Researcher: A tryptophan sits in a helix at the site we are considering on the target, an Immunity protein 45 domain-containing protein from Hyphomicrobiales. The binder is a nanobody.

Target sequence: MPLLTELEEPQLDRGDILRLSDNYDTGPGTGPVDLLVFDPRDDTCGLGLVVASGYKAGLILQIFPRESIHADGGLSAEWLIANWRDWFIFTYHEGSPPLEKALVLRADNRTLPQEL

Starting binder: QVQLQESGGGLVQAGGSLRLSCTTSGFTYNNYIISWFRQAPGEEREFVGAIKRIDGITDYADSVKGRFTISRDNAKNTFYLQMNSLKTEDTAVYYCAAGYSNIFGPTKEKHYLYWGQGTQVTVSS

A model of the two together, with the target as the first chain:
């Protein structure tokens, strides 16, 4: 899994997973939380994150403004890193890892076996 | 389409009370935050307070804590700002705003995707 800062394509697409090393108030306990990039299907905004693991799984974390859109249509990694603290500051606490240390799992790297 | 409509603004004497309403429609997802902002002439919009639709948890700006209360009526898709002990400094256009979030309410206007048209509150001495 590359770091968010190491992406060859510096954007997140719908279906990608952003793995944070801290739960960032997404539920009780400690340890990593997965956030799923999704398309809200609304041209007035950009992409969003839904909690994909832990206590708050299935709830929308945030939908980002149009300024977050990369030229290729995804969620800009650079924009997200630069703006994360403004959008998430109310949940930041001492010891919260920086977003630059988040890991990315691309949707096409999660292909299920053809037989189940 | 998400739509927000404020109502209940008007003229009130200092020390008085006023209740604003924000009627909402068109949300695709239930986990959204409704916030109130205000803007006095020549000033930037200022956060007043917010409420999470799902669990009713609220947050308030220090300038209004203890005087203002935000509540909800989920059956009517309506959110209220009860303003008590009003001061002339509370004179402003009041806006309701909304965004999808399950994190404790953000305090900056850029965090909210949808906005009402505003309602005027004037507090006279």
């Amino acid at each position: 899994m590359p770091l968010l800062t190491e992406l060859e394509e510096p954007q997140l697409d719908r279906g990608d997973i952003l793995r944070l090393s801290d739960n960032y108030d997404t539920g009780p306990g400690t340890g990593p939380v997965d956030l799923l990039v999704f398309d809200p299907r609304d041209d007035t905004c950009g992409l969003g994150l839904v909690v994909a693991s832990g206590y708050k799984a299935g709830l929308i974390l945030q939908i980002f403004p149009r300024e977050s859109i990369h030229a290729d249509g995804g969620l800009s990694a650079e924009w997200l890193i630069a703006n994360w603290r403004d959008w998430f500051i109310f949940t930041y606490h001492e010891g919260s890892p920086p977003l630059e240390k988040a890991l990315v799992l691309r949707a096409d790297n999660r292909t299920l076996p053809q037989e189940l | 389409q998400v739509q927000l409509q404020e109502s209940g603004g008007g003229l009130v004497q200092a020390g008085g009370s006023l209740r604003l309403s924000c009627t909402t429609s068109g949300f695709t997802y239930n986990n959204y935050i409704i916030s109130w902002f205000r803007q006095a002439p020549g000033e930037e919009r200022e956060f007043v307070g917010a409420i999470k639709r799902i669990d009713g948890i609220t947050d308030y700006a220090d300038s209004v804590k203890g005087r203002f209360t935000i509540s909800r009526d989920n059956a009517k898709n309506t959110f209220y700002l009860q303003m008590n002990s009003l001061k002339t400094e509370d004179t402003a256009v009041y806006y309701c705003a909304a965004g999808y979030s399950n994190i404790f309410g953000p305090t900056k206007e850029k965090h909210y995707l949808y906005w009402g048209q505003g309602t005027q509150v004037t507090v006279s001495s």

Modeller: Every structure and outcome here is computed rather than measured. Numbering runs sequentially along each chain, with no antibody scheme.

Researcher: Take Y100R, in the binder's CDR3 loop. What does Y100 touch, and is binding gained or reduced?

Modeller: The starting design, our current lead, has no reliable placement on the target, so its contacts are unknown. Predicted binding is reduced. The mutant cannot be placed either, though a positive charge may be unwelcome here.

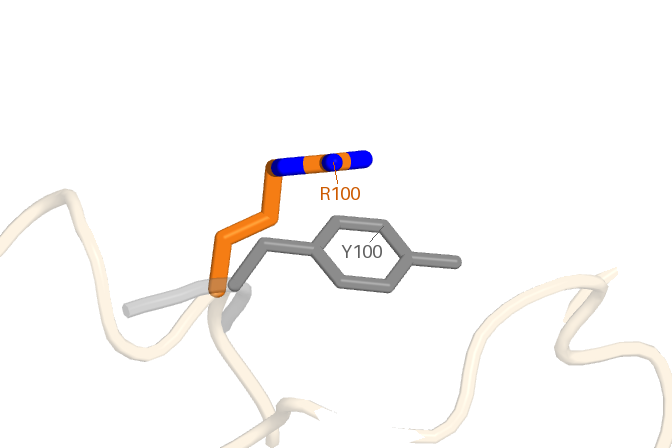
Close-up of Y100R, with the old binder laid onto the new pose, the old side chain gray, the new one orange, and no target residue near enough to appear in blue. Only one of the repeated predictions is pictured each time, with dashes for its possible hydrogen bonds; a bond that most other predictions lack is treated as absent in the text.

Researcher: N102V swaps a CDR3 amide, partners unknown, for a branched hydrocarbon. What does it do to affinity?

Modeller: Nothing meaningful; predicted affinity holds steady. The pose stays uncertain, and N102 is kept.

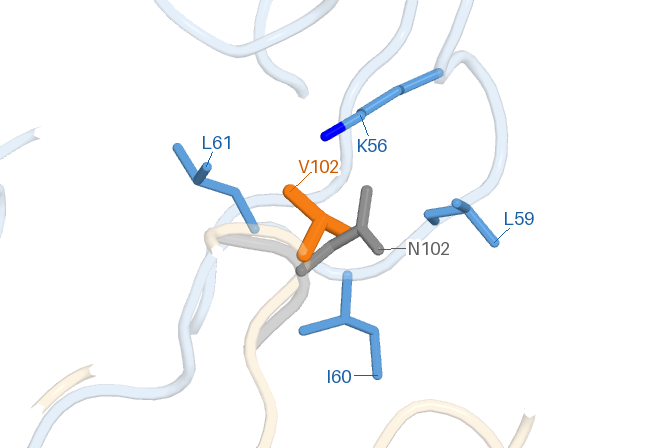
N102V with target residues K56, L59, I60 and L61.

Researcher: In CDR1, also unplaced, Y29F removes a hydroxyl. Does that hurt binding?

Modeller: No, computed binding is essentially unchanged. No clear pose emerges, but the hydroxyl seems dispensable in this background. The current lead keeps Y29.

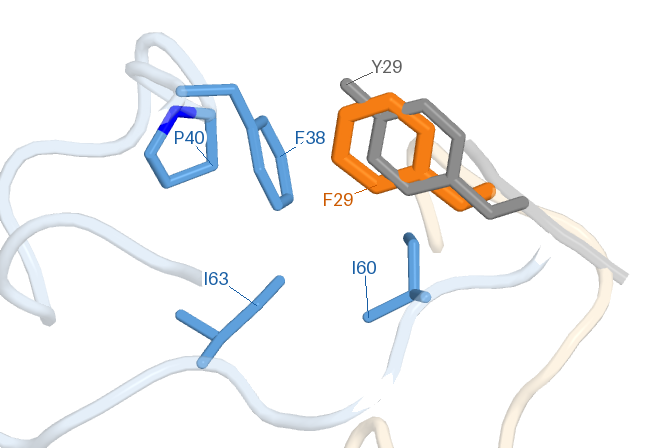
Y29F with target residues F38, P40, I60 and I63.

Researcher: Y29H puts a smaller, more polar ring there. Does it favour binding or disfavour it?

Modeller: Disfavours it, in the prediction. Without trustworthy contacts, I can only infer that a larger, greasier ring suits the position.

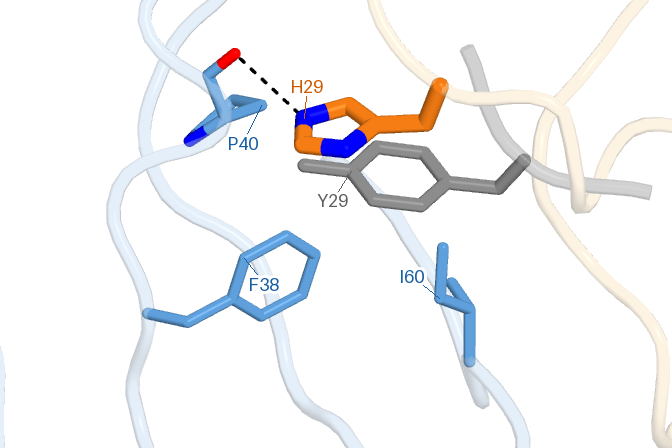
Y29H with target residues F38, P40 and I60.

Researcher: Back in CDR3, is binding gained or reduced when Y100V replaces the ring with a short branch?

Modeller: Neither; it is predicted to be unchanged, so Y100 stays. The placement remains unclear, but valine's tolerance suggests that arginine's cost comes from charge or length more than from the missing ring.

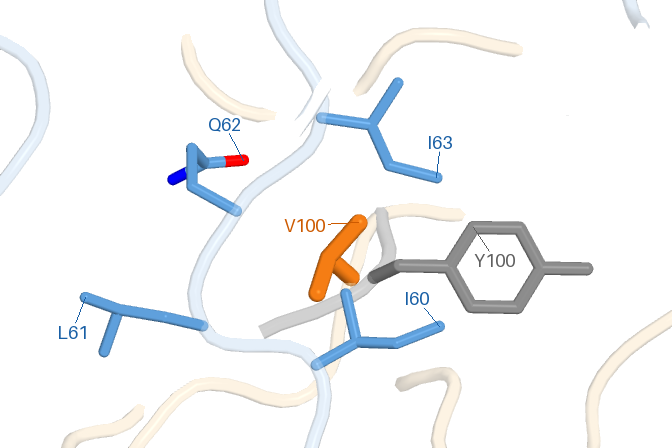
Y100V with target residues I60, L61, Q62 and I63.

Researcher: What does I103P, at another CDR3 position without assigned contacts, do to affinity?

Modeller: It lowers the expected affinity. Proline restricts the backbone and removes its amide hydrogen, which may distort the loop, though no dependable pose confirms that.

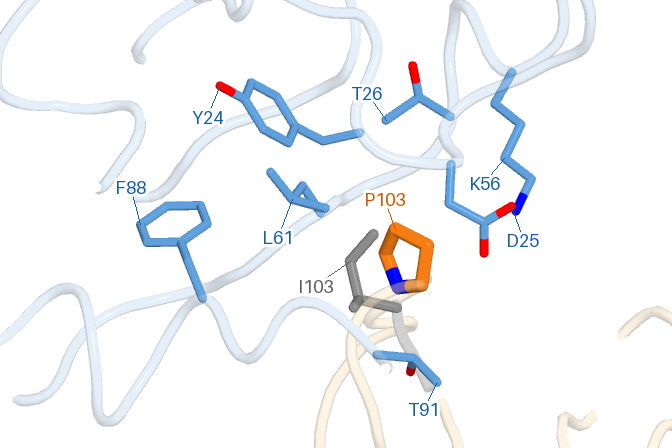
I103P with target residues including K56, L61 and F88.

Researcher: Y29V keeps that CDR1 position hydrophobic but drops the ring. Does it hurt binding?

Modeller: Yes, it hurts modelled binding. Contacts are still unresolved, but since phenylalanine is tolerated, valine may simply be too small.

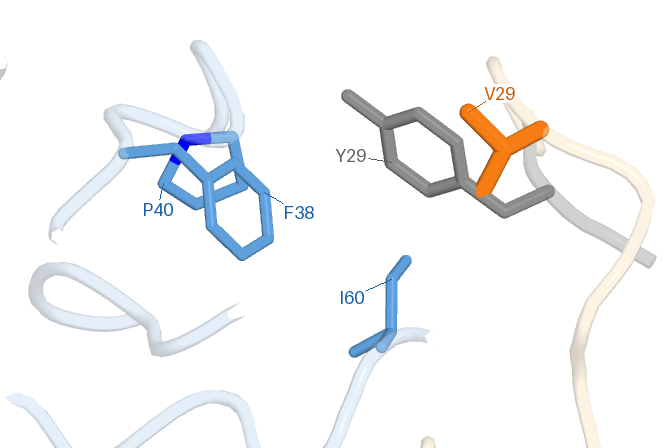
Y29V with target residues F38, P40 and I60.

Researcher: H111V replaces a histidine late in CDR3, its partners also unknown. Is binding favoured or disfavoured?

Modeller: Neither, it seems from the prediction. There is no firm pose to interpret, and H111 remains.

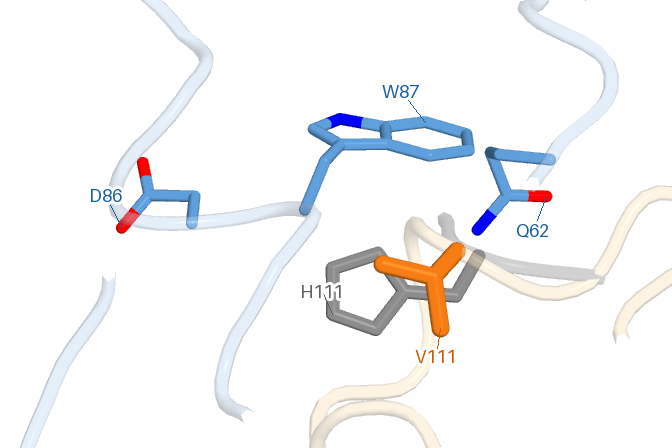
H111V with target residues Q62, D86 and W87.

Researcher: Y29R trades the CDR1 ring for a long, positive side chain. Is binding gained or reduced?

Modeller: Reduced, as computed. The binder is still unplaced, but the result fits a preference for a large, uncharged ring.

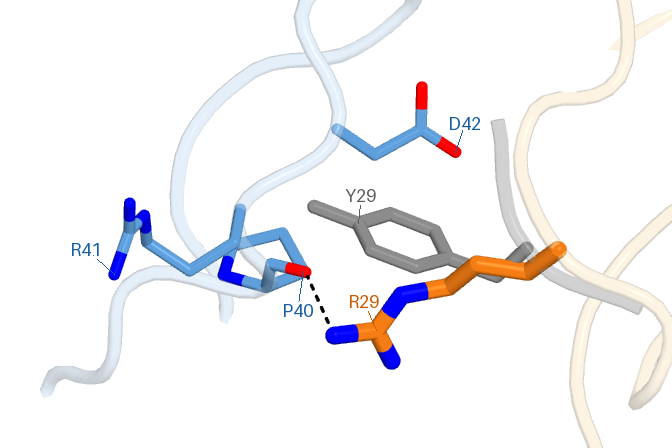
Y29R, with the old binder laid onto the new pose, beside target residues P40, R41 and D42.

Researcher: Nearby in CDR1, N31D turns an amide with no known contacts into a carboxylate. What happens to affinity?

Modeller: Predicted affinity rises, and this mutant becomes the current lead. It adopts a credible pose, with D31 resting against the target's loop residue I60 and hydrogen bonding to its backbone. The two side chains are nearly the same shape, so charge or hydrogen bonding probably makes the difference.

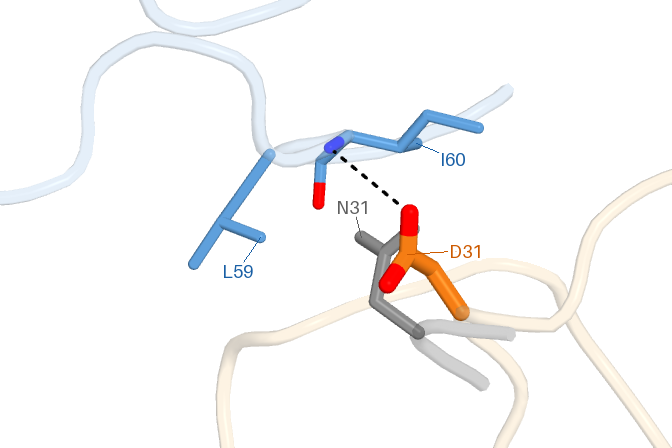
N31D with target residues L59 and I60.

Researcher: In that pose, Y114 at the end of CDR3 hydrogen bonds to the target's T44. Does Y114N hurt binding?

Modeller: Yes, predicted binding suffers badly, and the defined pose is lost. Asparagine can form hydrogen bonds but is probably too short to reach T44.

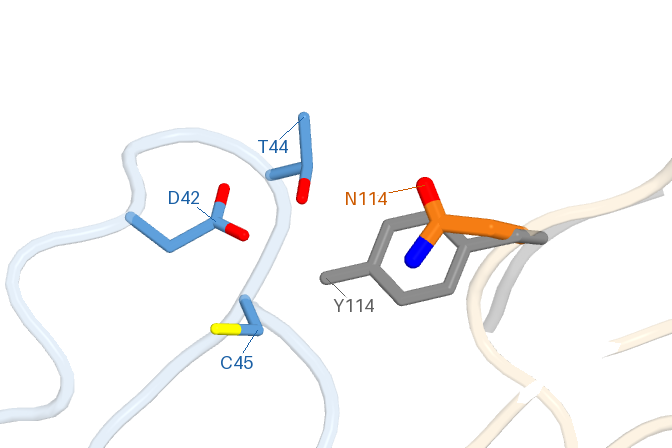
Y114N with target residues D42, T44 and C45.

Researcher: The binder's Y29 now lies against target residues P40, I60 and I63 and hydrogen bonds to the P40 backbone. Does Y29N favour binding or disfavour it?

Modeller: It strongly disfavours modelled binding, and the placement becomes unreliable. A small amide presumably cannot cover that hydrophobic patch, consistent with only phenylalanine matching tyrosine earlier.

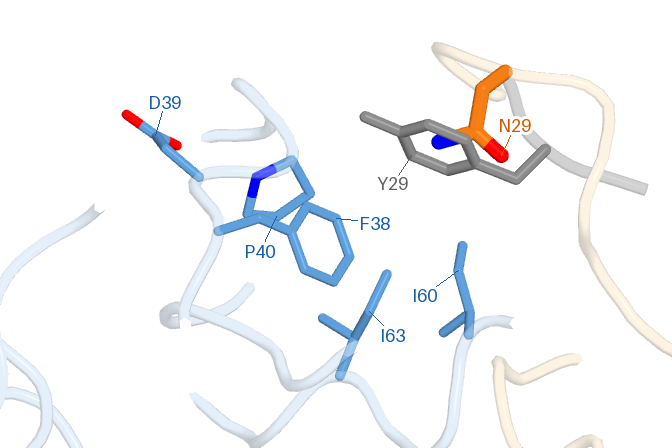
Y29N with target residues F38, D39, P40, I60 and I63.

Researcher: Y114L puts leucine in place of the binder tyrosine that bonds to target T44. Is binding gained or reduced?

Modeller: Greatly reduced in the prediction, again without a settled pose. Neither a polar nor a hydrophobic replacement serves, suggesting that the position needs tyrosine's combination of reach, ring and hydroxyl.

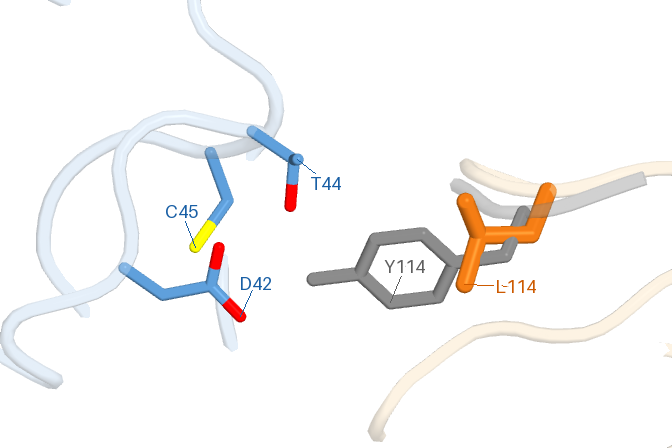
Y114L with target residues D42, T44 and C45.

Researcher: In CDR3, I103 sits against the target's L61 and F88. What does I103N do to affinity?

Modeller: It raises predicted affinity by a large margin and joins N31D in the current lead. N103 still touches F88 and adds a hydrogen bond to the backbone of W87, the target's helical tryptophan. Elsewhere, the binder's H111 gains a hydrogen bond to target D86. The amide probably satisfies a backbone polar group that isoleucine cannot, despite the hydrophobic surroundings.

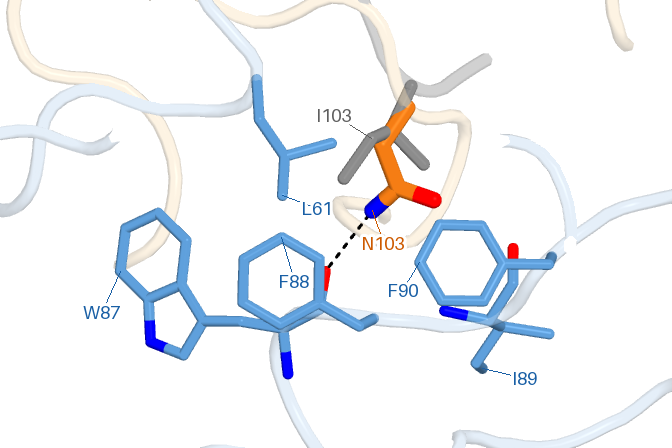
I103N with target residues L61, W87, F88, I89 and F90.

Researcher: P106, also in CDR3, only grazes the target's Q62 and W87. Does P106L hurt binding?

Modeller: No, it helps computed binding and is carried forward. L106 packs against W87, while the binder's K110 and L113 gain contact with target D86 and C45, respectively. H111 loses its recently gained bond to D86. Leucine likely covers the tryptophan better, and removing proline may let the loop resettle.

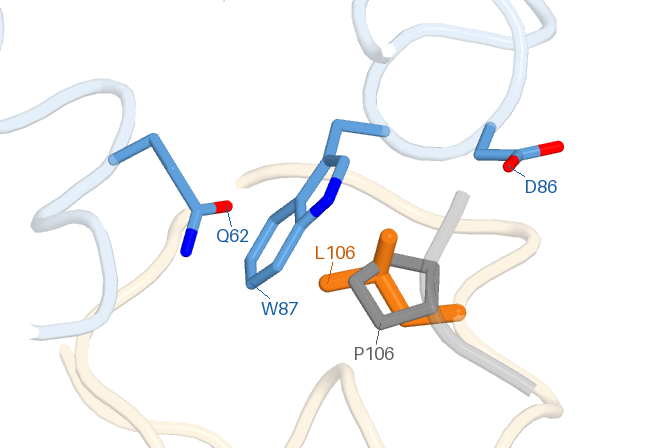
P106L with target residues Q62, D86 and W87.

Researcher: In the current lead, D31 simply leans on target I60. Does D31S favour binding or disfavour it?

Modeller: It disfavours predicted binding, so D31 stays. Serine touches I60 too, so the contacts don't explain the drop. With both asparagine and serine ranking below aspartate, the negative charge may matter.

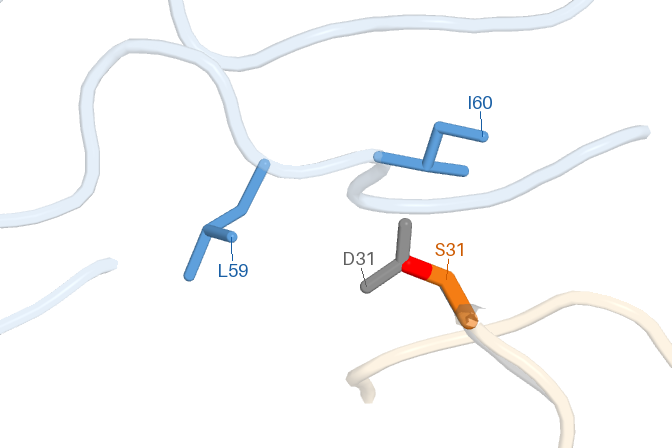
D31S with target residues L59 and I60.

Researcher: Which design ranks highest overall?

Modeller: N31D+I103N+P106L, which has a confidently modelled interface and is predicted to bind far better than the start.

Its sequence: QVQLQESGGGLVQAGGSLRLSCTTSGFTYNDYIISWFRQAPGEEREFVGAIKRIDGITDYADSVKGRFTISRDNAKNTFYLQMNSLKTEDTAVYYCAAGYSNNFGLTKEKHYLYWGQGTQVTVSS

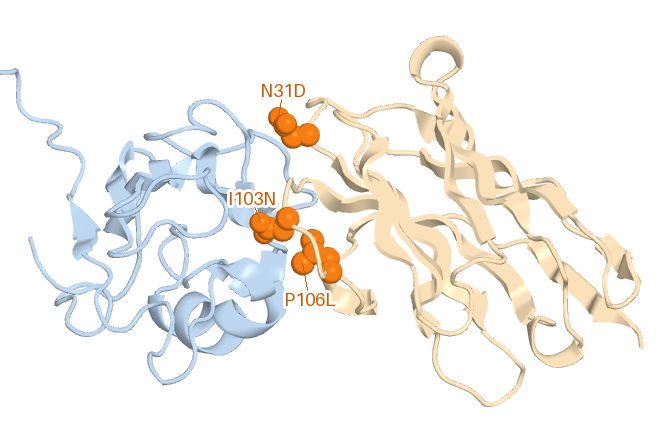
The whole final complex, with the target pale blue, the binder pale orange and the side chains of N31D+I103N+P106L as orange spheres.

Researcher: What does this target want from a binder?

Modeller: In CDR1, the predictions favour a large aromatic ring at 29, against target P40, I60 and I63, and aspartate at 31. In CDR3, they favour asparagine at 103 for the backbone of target W87, leucine at 106 to pack against that residue, and tyrosine at 114 to reach target T44.

Binder residues 100 to 102 hydrogen bond along target I60 to I63, largely through backbone atoms. The binder's F104 meets target F90, and its K108 and K110 form salt bridges with target D86, though no mutant tests those three. Valine is tolerated at binder positions 100, 102 and 111, but that evidence comes only from designs with uncertain poses.

The predictions argue against smaller or charged side chains at 29, asparagine or serine at 31, arginine at 100, proline at 103, and shortening 114 to asparagine or leucine.